# A nanobody against a Streptomyces Fic family toxin

How does a binder cover a greasy surface that has charges set into it? Nonpolar side chains favor burial, while charged groups give up water reluctantly unless they find a partner. The site considered here, on the toxin component of a Fic family toxin-antitoxin system from an unclassified Streptomyces, poses this problem. Its helices display alanine, valine, methionine and tryptophan alongside glutamates, and an adjoining loop carries a lysine.

Target sequence: MEPHIDVPWILEVAQAAGANDPAPDDYGVPVSAVARHRTELFEQPVYSGPYAKAAALVHTLGRCRWLERSNLAVAAATGVMYLEATGIAVKPTRDDAVALRDLLLDPTCTAAKIATLLRSWPTAS

Starting nanobody (VHH): QVQLVESGGALVQPGGSLRLSCAASGFTISNGFSRWYRQAPGKEREWVAGMYSAFGSTSYEDSVKGRFTISRDDARNTVYLQMNSLKPEDTAVYYCNVLTLRSYWGQGTQVTVSS

The predicted pose of the binder on its target:
């Protein structure tokens, strides 16, 4: 099932996951993240399936600074919460979380690499 | 039916301890953000503590750091707030909040710290 997410929800995630309620300074980024994850080309999803869609959200929110602080934490939280809403309850270890942070800081980071990493995370069943 | 139910609020003397509980039914708290807020009489509701268990992070408002501890029991689908070294200024209604795709609130539980 594909959940409906929007900018207000991403702002609530930022408030919850961000240290000391970080202020947004570029609302275009969450707008773009929402649009990107559901985008189609030739009437086909560019990001097919929950992991690819989560990765598109994480990539946009984590690579395009839009909060005064906590951009990486908010990106990660958004991706995990998106996956949970699709029925995928990921249970990343501390090492898994560090790997995502390191990938987001890597100049070669892509949405596809993030999706691969998210697929590797343990899940509760 | 989705709900959060807080419990454990009581009247205690300064320096005392309380543990608040927040039991969730109708949804799973494990990948959401669990937060505690409080509202003292005549004041706006303020954030107290938060945790996101997927990454093991916790955070606290400055005035409660070292005294309050947020925790979670996934088997019981319950969030806790352990409050130690209570002060009269901690007197408030304490609210549990869990953010998933939706924001869920409990009804609140009264904590009164008075001699």
């Amino acid at each position: 099932m594909e959940p409906h997410i929007d900018v207000p929800w991403i702002l609530e995630v930022a408030q919850a996951a961000g240290a000391n309620d970080p202020a947004p300074d570029d609302y275009g980024v969450p707008v773009s993240a929402v649009a990107r994850h559901r985008t189609e080309l030739f009437e086909q999803p560019v990001y097919s399936g929950p992991y690819a869609k989560a990765a598109a959200l994480v990539h946009t929110l984590g690579r395009c600074r839009w909060l005064e602080r906590s951009n990486l934490a908010v990106a990660a939280a958004t991706g995990v919460m998106y996956l949970e809403a699709t029925g995928i309850a990921v249970k990343p270890t501390r090492d898994d979380a560090v790997a995502l942070r390191d990938l987001l800081l890597d100049p070669t980071c892509t949405a596809a690499k993030i999706a691969t990493l998210l697929r590797s995370w343990p899940t509760a069943s | 039916q989705v709900q959060l139910v807080e419990s454990g609020g009581a009247l205690v003397q300064p320096g005392g301890s309380l543990r608040l509980s927040c039991a969730a039914s109708g949804f799973t708290i494990s990948n959401g953000f669990s937060r505690w807020y409080r509202q003292a009489p005549g004041k706006e509701r303020e954030w107290v503590a938060g945790m996101y268990s997927a990454f093991g992070s916790t955070s606290y408002e400055d005035s409660v750091k070292g005294r309050f501890t947020i925790s979670r029991d996934d088997a019981r689908n319950t969030v806790y707030l352990q409050m130690n070294s209570l002060k009269p200024e901690d007197t408030a209604v304490y609210y549990c909040n869990v953010l998933t795709l939706r924001s869920y609130w409990g009804q609140g539980t009264q904590v009164t710290v008075s001699s």

All structures and binding outcomes here are computed, not measured. Residues are numbered sequentially along each chain, without an antibody numbering scheme. Every substitution is in the binder, and each variant is built on and compared with the working design, the best one so far.

## CDR1 and CDR3 against the helices

We begin with p.Leu99Asn in CDR3, where the leucine rests against target Glu12, Val13 and Met81. The predicted effect is strongly negative, and no reliable binding pose emerges. A polar amide is probably a poor replacement for a hydrocarbon lying over valine and methionine.

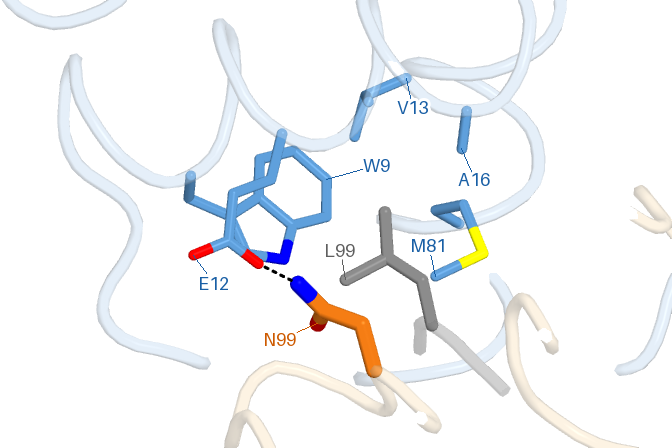
The p.Leu99Asn site with target Trp9, Glu12, Val13, Ala16 and Met81, showing the old side chain in gray, the new one in orange and target residues in blue. Only one of the repeated predictions is pictured each time, with dashes for its possible hydrogen bonds; some don't hold up in repeat predictions, and the text doesn't count them.

In CDR1, p.Asn31Ser replaces a residue that packs against target Val80 and Glu84 and hydrogen-bonds to Glu84 and the Val90 backbone. The predicted effect is neutral, so the starting design stays. Serine keeps only the packing on Glu84, and binder Ala54 loosens from target Pro92. The asparagine's hydrogen bonds may be worth little more than the bonds to water they replace.

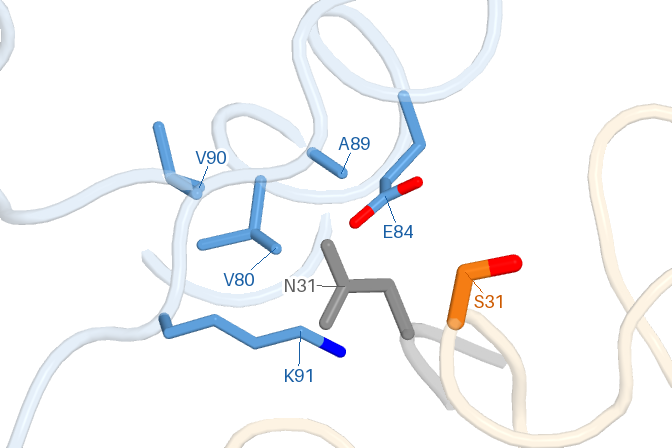
Substitution p.Asn31Ser beside target Val80, Glu84, Val90 and Lys91.

The substitution p.Asn31Thr removes the same asparagine from target Val80, Glu84 and Val90. This variant outperforms in silico and becomes the working design. Like serine, threonine simply packs on Glu84. Elsewhere, binder Tyr52 loses its hydrogen bond to the target Ala77 backbone, and binder Ala54 and Phe55 loosen from target Pro92 and Trp121, respectively. The contacts do not explain the gain, though threonine's branched side chain might steady the loop.

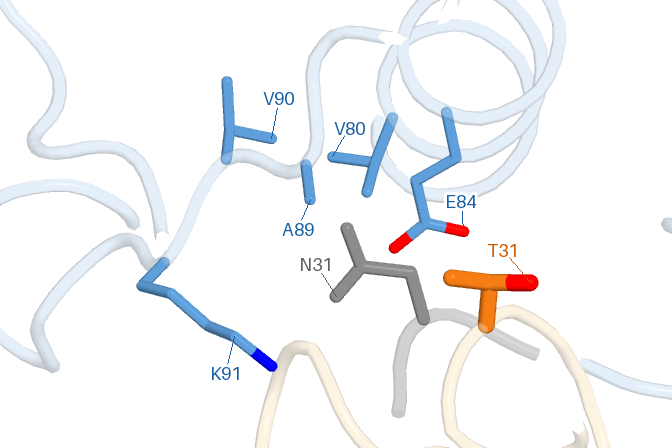
Substitution p.Asn31Thr beside target Val80, Glu84, Val90 and Lys91.

Next, p.Phe33Tyr adds a hydroxyl to a ring that lies on target Ala16, Ala17, Ala77 and Met81. The variant is predicted to bind worse and is set aside. Tyrosine keeps Ala16 and Ala17 but loses the other two, although the backbone of binder Gly32 gains a hydrogen bond to target Glu84. This nonpolar patch probably accommodates a hydroxyl poorly.

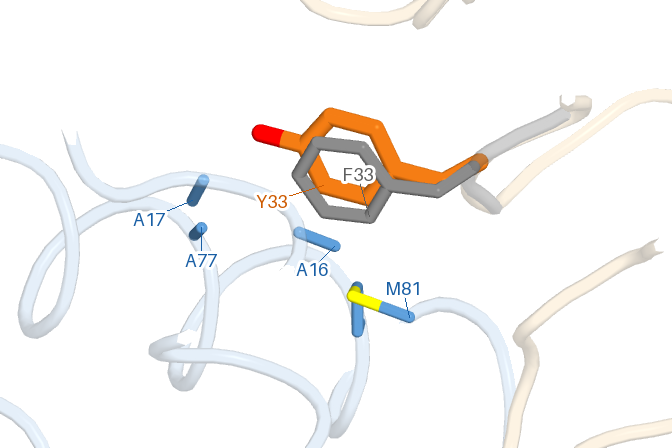
Substitution p.Phe33Tyr among target Ala16, Ala17, Ala77 and Met81.

Back in CDR3, p.Thr100Gln changes a residue whose backbone hydrogen-bonds to target Trp9. The predicted effect is positive, and Gln100 is carried forward. The backbone bond persists, while binder Gly32 bonds to target Glu84 and binder Tyr52 regains the target Ala77 backbone. Since glutamine adds no contact of its own, the benefit may come indirectly, from how the loops settle.

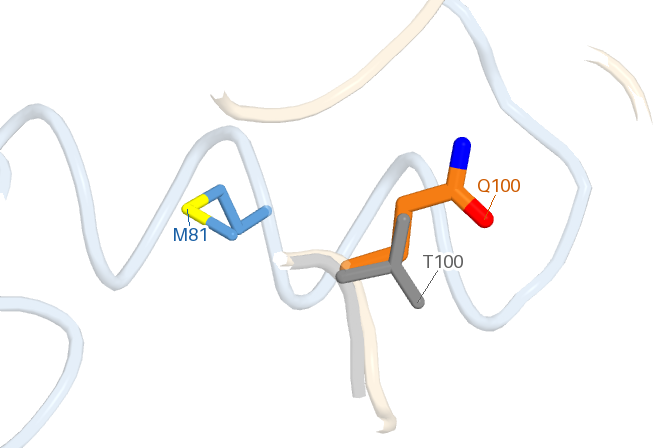
Substitution p.Thr100Gln with target Met81.

The pair p.Arg35Ala/p.Ser103Asn alters an arginine that packs on target Ala16 and a serine that grazes target Glu12. It underperforms badly in silico, yielding no dependable pose, and is dropped. Losing the long arginine side chain could leave a gap, but the two effects cannot be separated.

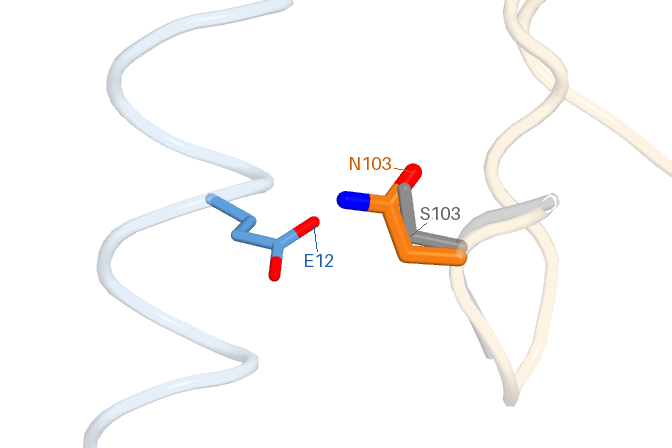
Substitution p.Ser103Asn near target Glu12, overlaid on the earlier design's pose.

With p.Gly32Ser, a side chain appears on the CDR1 residue whose backbone bonds to target Glu84. The variant is predicted to bind far worse, and its placement is uncertain. Glycine fits tight spaces and adopts backbone angles that other residues resist, and either property could matter here.

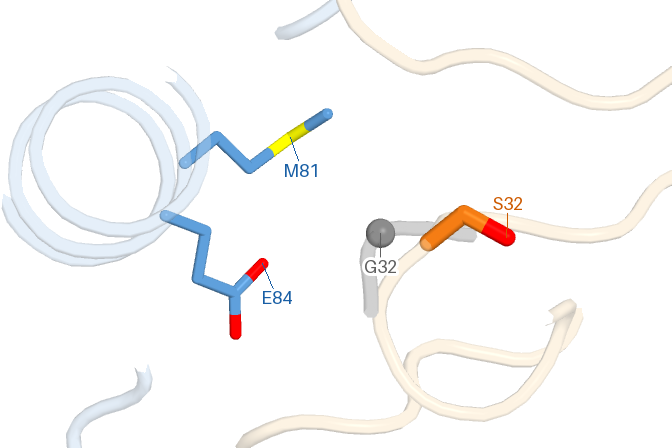
Substitution p.Gly32Ser near target Met81 and Glu84.

## CDR2 and its neighbors, from the helices to the Lys91 loop

Another glycine, this one without steady target contact, changes in p.Gly56Asp. The variant is predicted to bind better and becomes the working design. Asp56 forms a salt bridge with target Lys91, while the bond from binder Tyr52 to the target Ala77 backbone disappears again. Charge pairing is the likely benefit, since at the edge of a site both partners can stay partly hydrated.

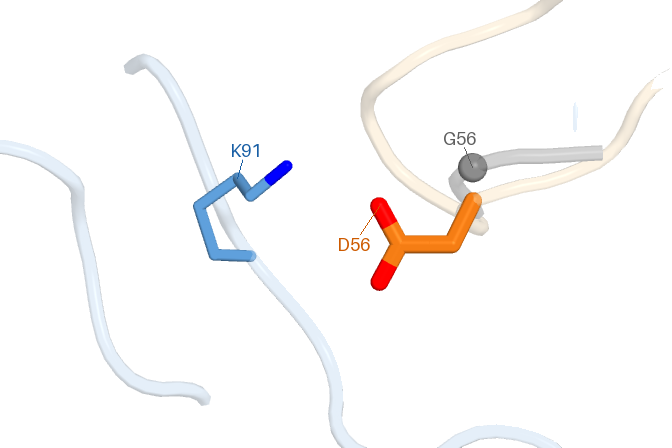
Substitution p.Gly56Asp with target Lys91.

The variant p.Ile29Val/p.Tyr52Phe shortens a CDR1 residue with no lasting target contact and removes the hydroxyl from a ring packed on target Ala77, Val80 and Met81. It outperforms in silico, and both substitutions are kept. Val29 remains off the target and Phe52 retains all three contacts, although framework Arg72 of the binder now sits near the like charge of target Lys91. Shedding a hydroxyl that had lost its target partner could help, but neither substitution is tested alone.

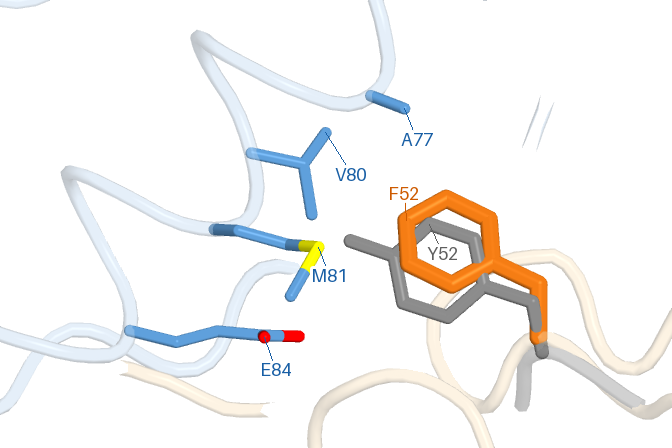
Substitution p.Tyr52Phe against target Ala77, Val80, Met81 and Glu84.

In p.Phe52Asp/p.Leu101Lys, charges replace that same ring and a CDR3 leucine that now lies on target Pro3 and Ala85. The predicted effect is strongly negative, so the working design stands. Asp52 holds no steady contact and Lys101 only brushes target Trp9 and Ala85, while binder Ser103 gains a hydrogen bond to target Glu12. Both charges probably prefer water to these nonpolar surfaces, though their shares of the loss are unknown.

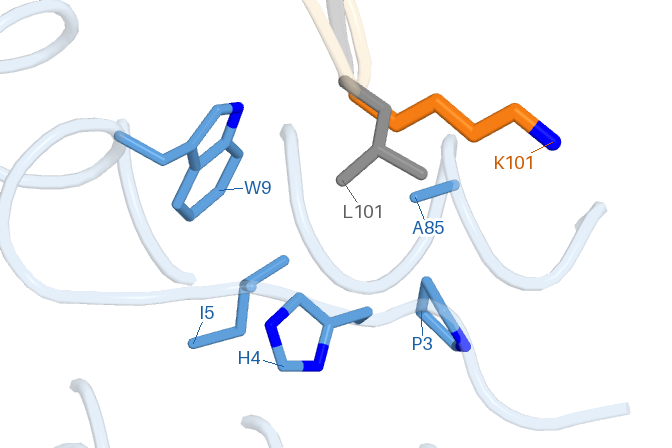
Substitution p.Leu101Lys near target Pro3, His4, Ile5, Trp9 and Ala85.

The substitution p.Phe55Ile exchanges a ring resting on target Pro92 and Ala97 for a branched chain. Predicted binding is essentially unchanged, and Phe55 stays. Isoleucine holds on to Pro92 alone, suggesting that the reach to Ala97 adds little.

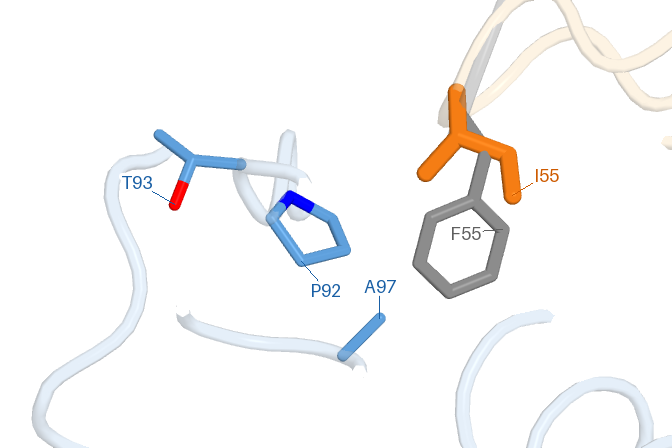
Substitution p.Phe55Ile near target Pro92, Thr93 and Ala97.

Two rings go in p.Phe33Leu/p.Phe55Pro, the first from target Ala16, Ala17, Ala77 and Met81 and the second from Pro92 and Ala97. The variant is predicted to bind much worse, with no trustworthy pose, and is discarded. Leucine may underfill the helical patch, proline may distort CDR2, or both.

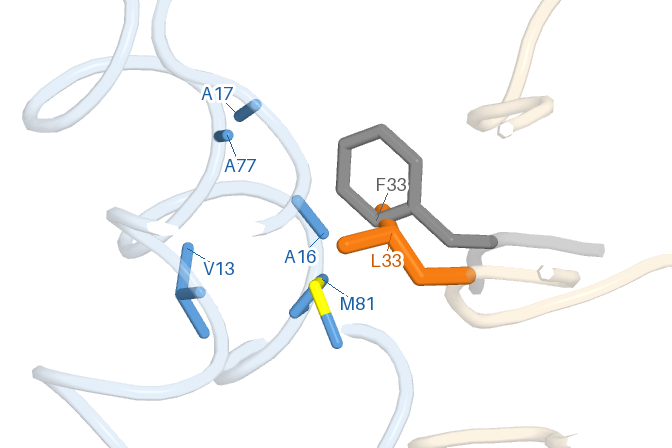
Substitution p.Phe33Leu among target Val13, Ala16, Ala17, Ala77 and Met81.

Consider p.Ala54Tyr, where the alanine only skims target Val80, Glu84, Val90, Lys91 and Pro92. It underperforms in silico and is not kept. Tyrosine packs on Val80, Glu84 and Pro92 and hydrogen-bonds to Glu84, and binder Arg72 moves away from Lys91. However, the backbone bonds from binder Gly32 to Glu84 and from binder Ser53 to Lys91 are lost. The bulky ring seems to make its contacts at its neighbors' expense.

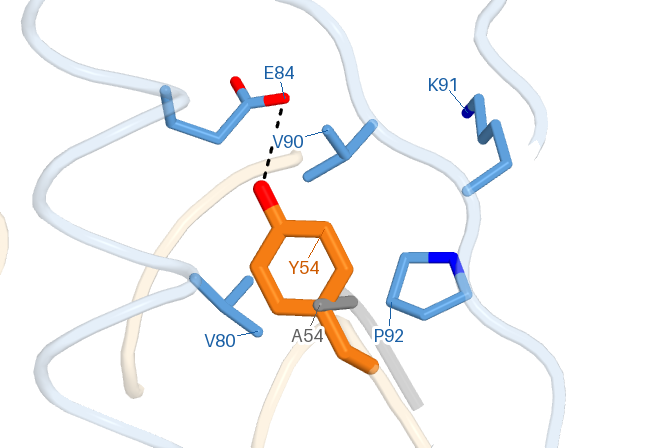
Substitution p.Ala54Tyr with target Val80, Glu84, Val90, Lys91 and Pro92.

The same lightly touching alanine receives a flexible, charged side chain in p.Ala54Lys. The predicted effect is negative, and Ala54 remains. Lysine packs on target Val80, Val90 and Pro92, forms a salt bridge with Glu84 and bonds to the Val90 backbone. Binder Ser53 gains a bond to Glu84 but loses its backbone bond to Lys91, binder Arg72 again leaves Lys91, and binder Leu99 slips off target Met81. Both larger residues at position 54 thus appear to disturb the surrounding fit.

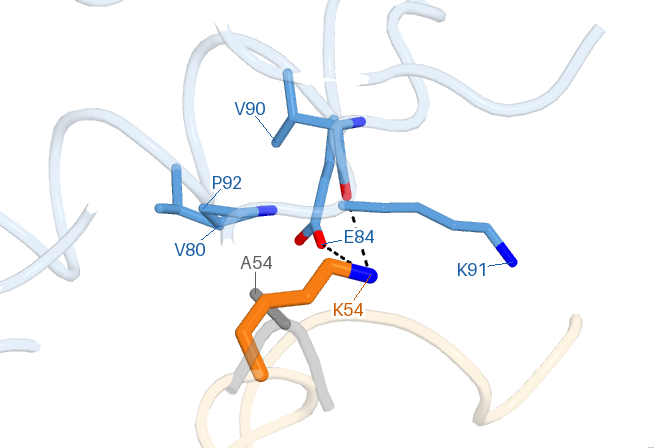
Substitution p.Ala54Lys with target Val80, Glu84, Val90, Lys91 and Pro92.

## CDR3 beside target Glu12

The substitution p.Ser103Ala takes the hydroxyl from a residue in glancing contact with target Glu12. The variant performs about equally in silico, so serine is retained. Alanine touches Glu12 just as lightly, which suggests that the hydroxyl contributes little.

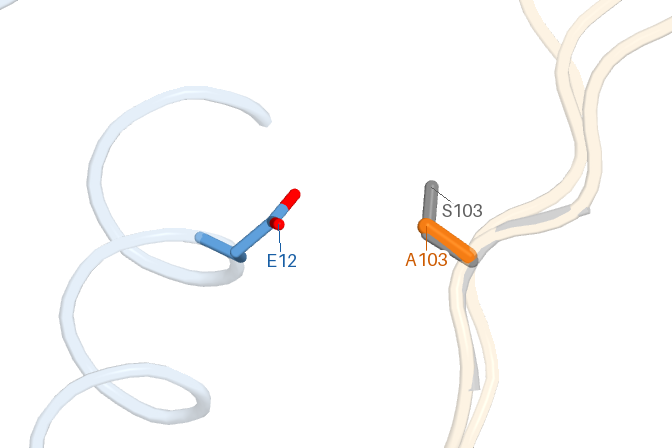
Substitution p.Ser103Ala near target Glu12.

With p.Leu99Phe, a ring replaces the leucine on target Glu12, Val13 and Met81. The predicted effect is neutral, and Leu99 stays. Phenylalanine keeps those contacts and adds target Trp9 and Ala16. Binder Arg35 trades its packing on Ala16 for a salt bridge with Glu12, to which binder Ser103 also bonds. Set beside the asparagine variant, this suggests that nonpolar character matters more here than extra size.

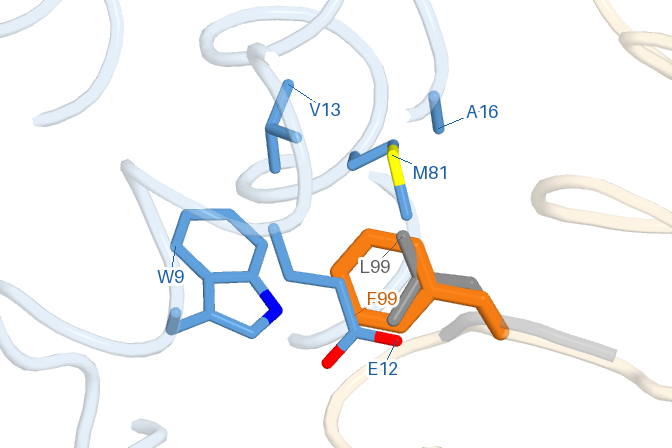
Substitution p.Leu99Phe with target Trp9, Glu12, Val13, Ala16 and Met81.

## The interface as a whole

The best design carries p.Ile29Val/p.Asn31Thr/p.Tyr52Phe/p.Gly56Asp/p.Thr100Gln. It is predicted to bind far better than the starting nanobody, and its interface is modelled with confidence.

Final sequence: QVQLVESGGALVQPGGSLRLSCAASGFTVSTGFSRWYRQAPGKEREWVAGMFSAFDSTSYEDSVKGRFTISRDDARNTVYLQMNSLKPEDTAVYYCNVLQLRSYWGQGTQVTVSS

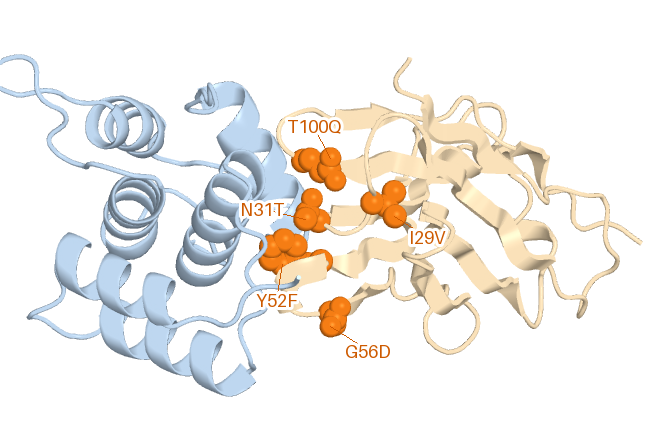
The whole final complex, with the target in pale blue, the binder in pale orange and side chains that differ from the start as orange spheres.

The predictions favor a nonpolar center around target Met81, covered by phenylalanines at binder positions 33 and 52 and by leucine or phenylalanine at 99. To the sides, binder Leu101 covers target Pro3 and Ala85, and phenylalanine or isoleucine at 55 covers Pro92. Binder Arg35 rests on target Ala16 and is prudent to keep, although it was never changed alone.

The favored hydrogen bonds come from the backbone, linking binder Gly32, Ser53 and Gln100 to target Glu84, Lys91 and Trp9, respectively. Threonine suits position 31, and positions 32 and 54 do best as glycine and alanine. An acid at 56 is favored near target Lys91, though its salt bridge is not a steady feature of the final model.

The predictions argue against polar or charged groups over the nonpolar center, a side chain at 32 and bulk at 54, even when that bulk brings new contacts.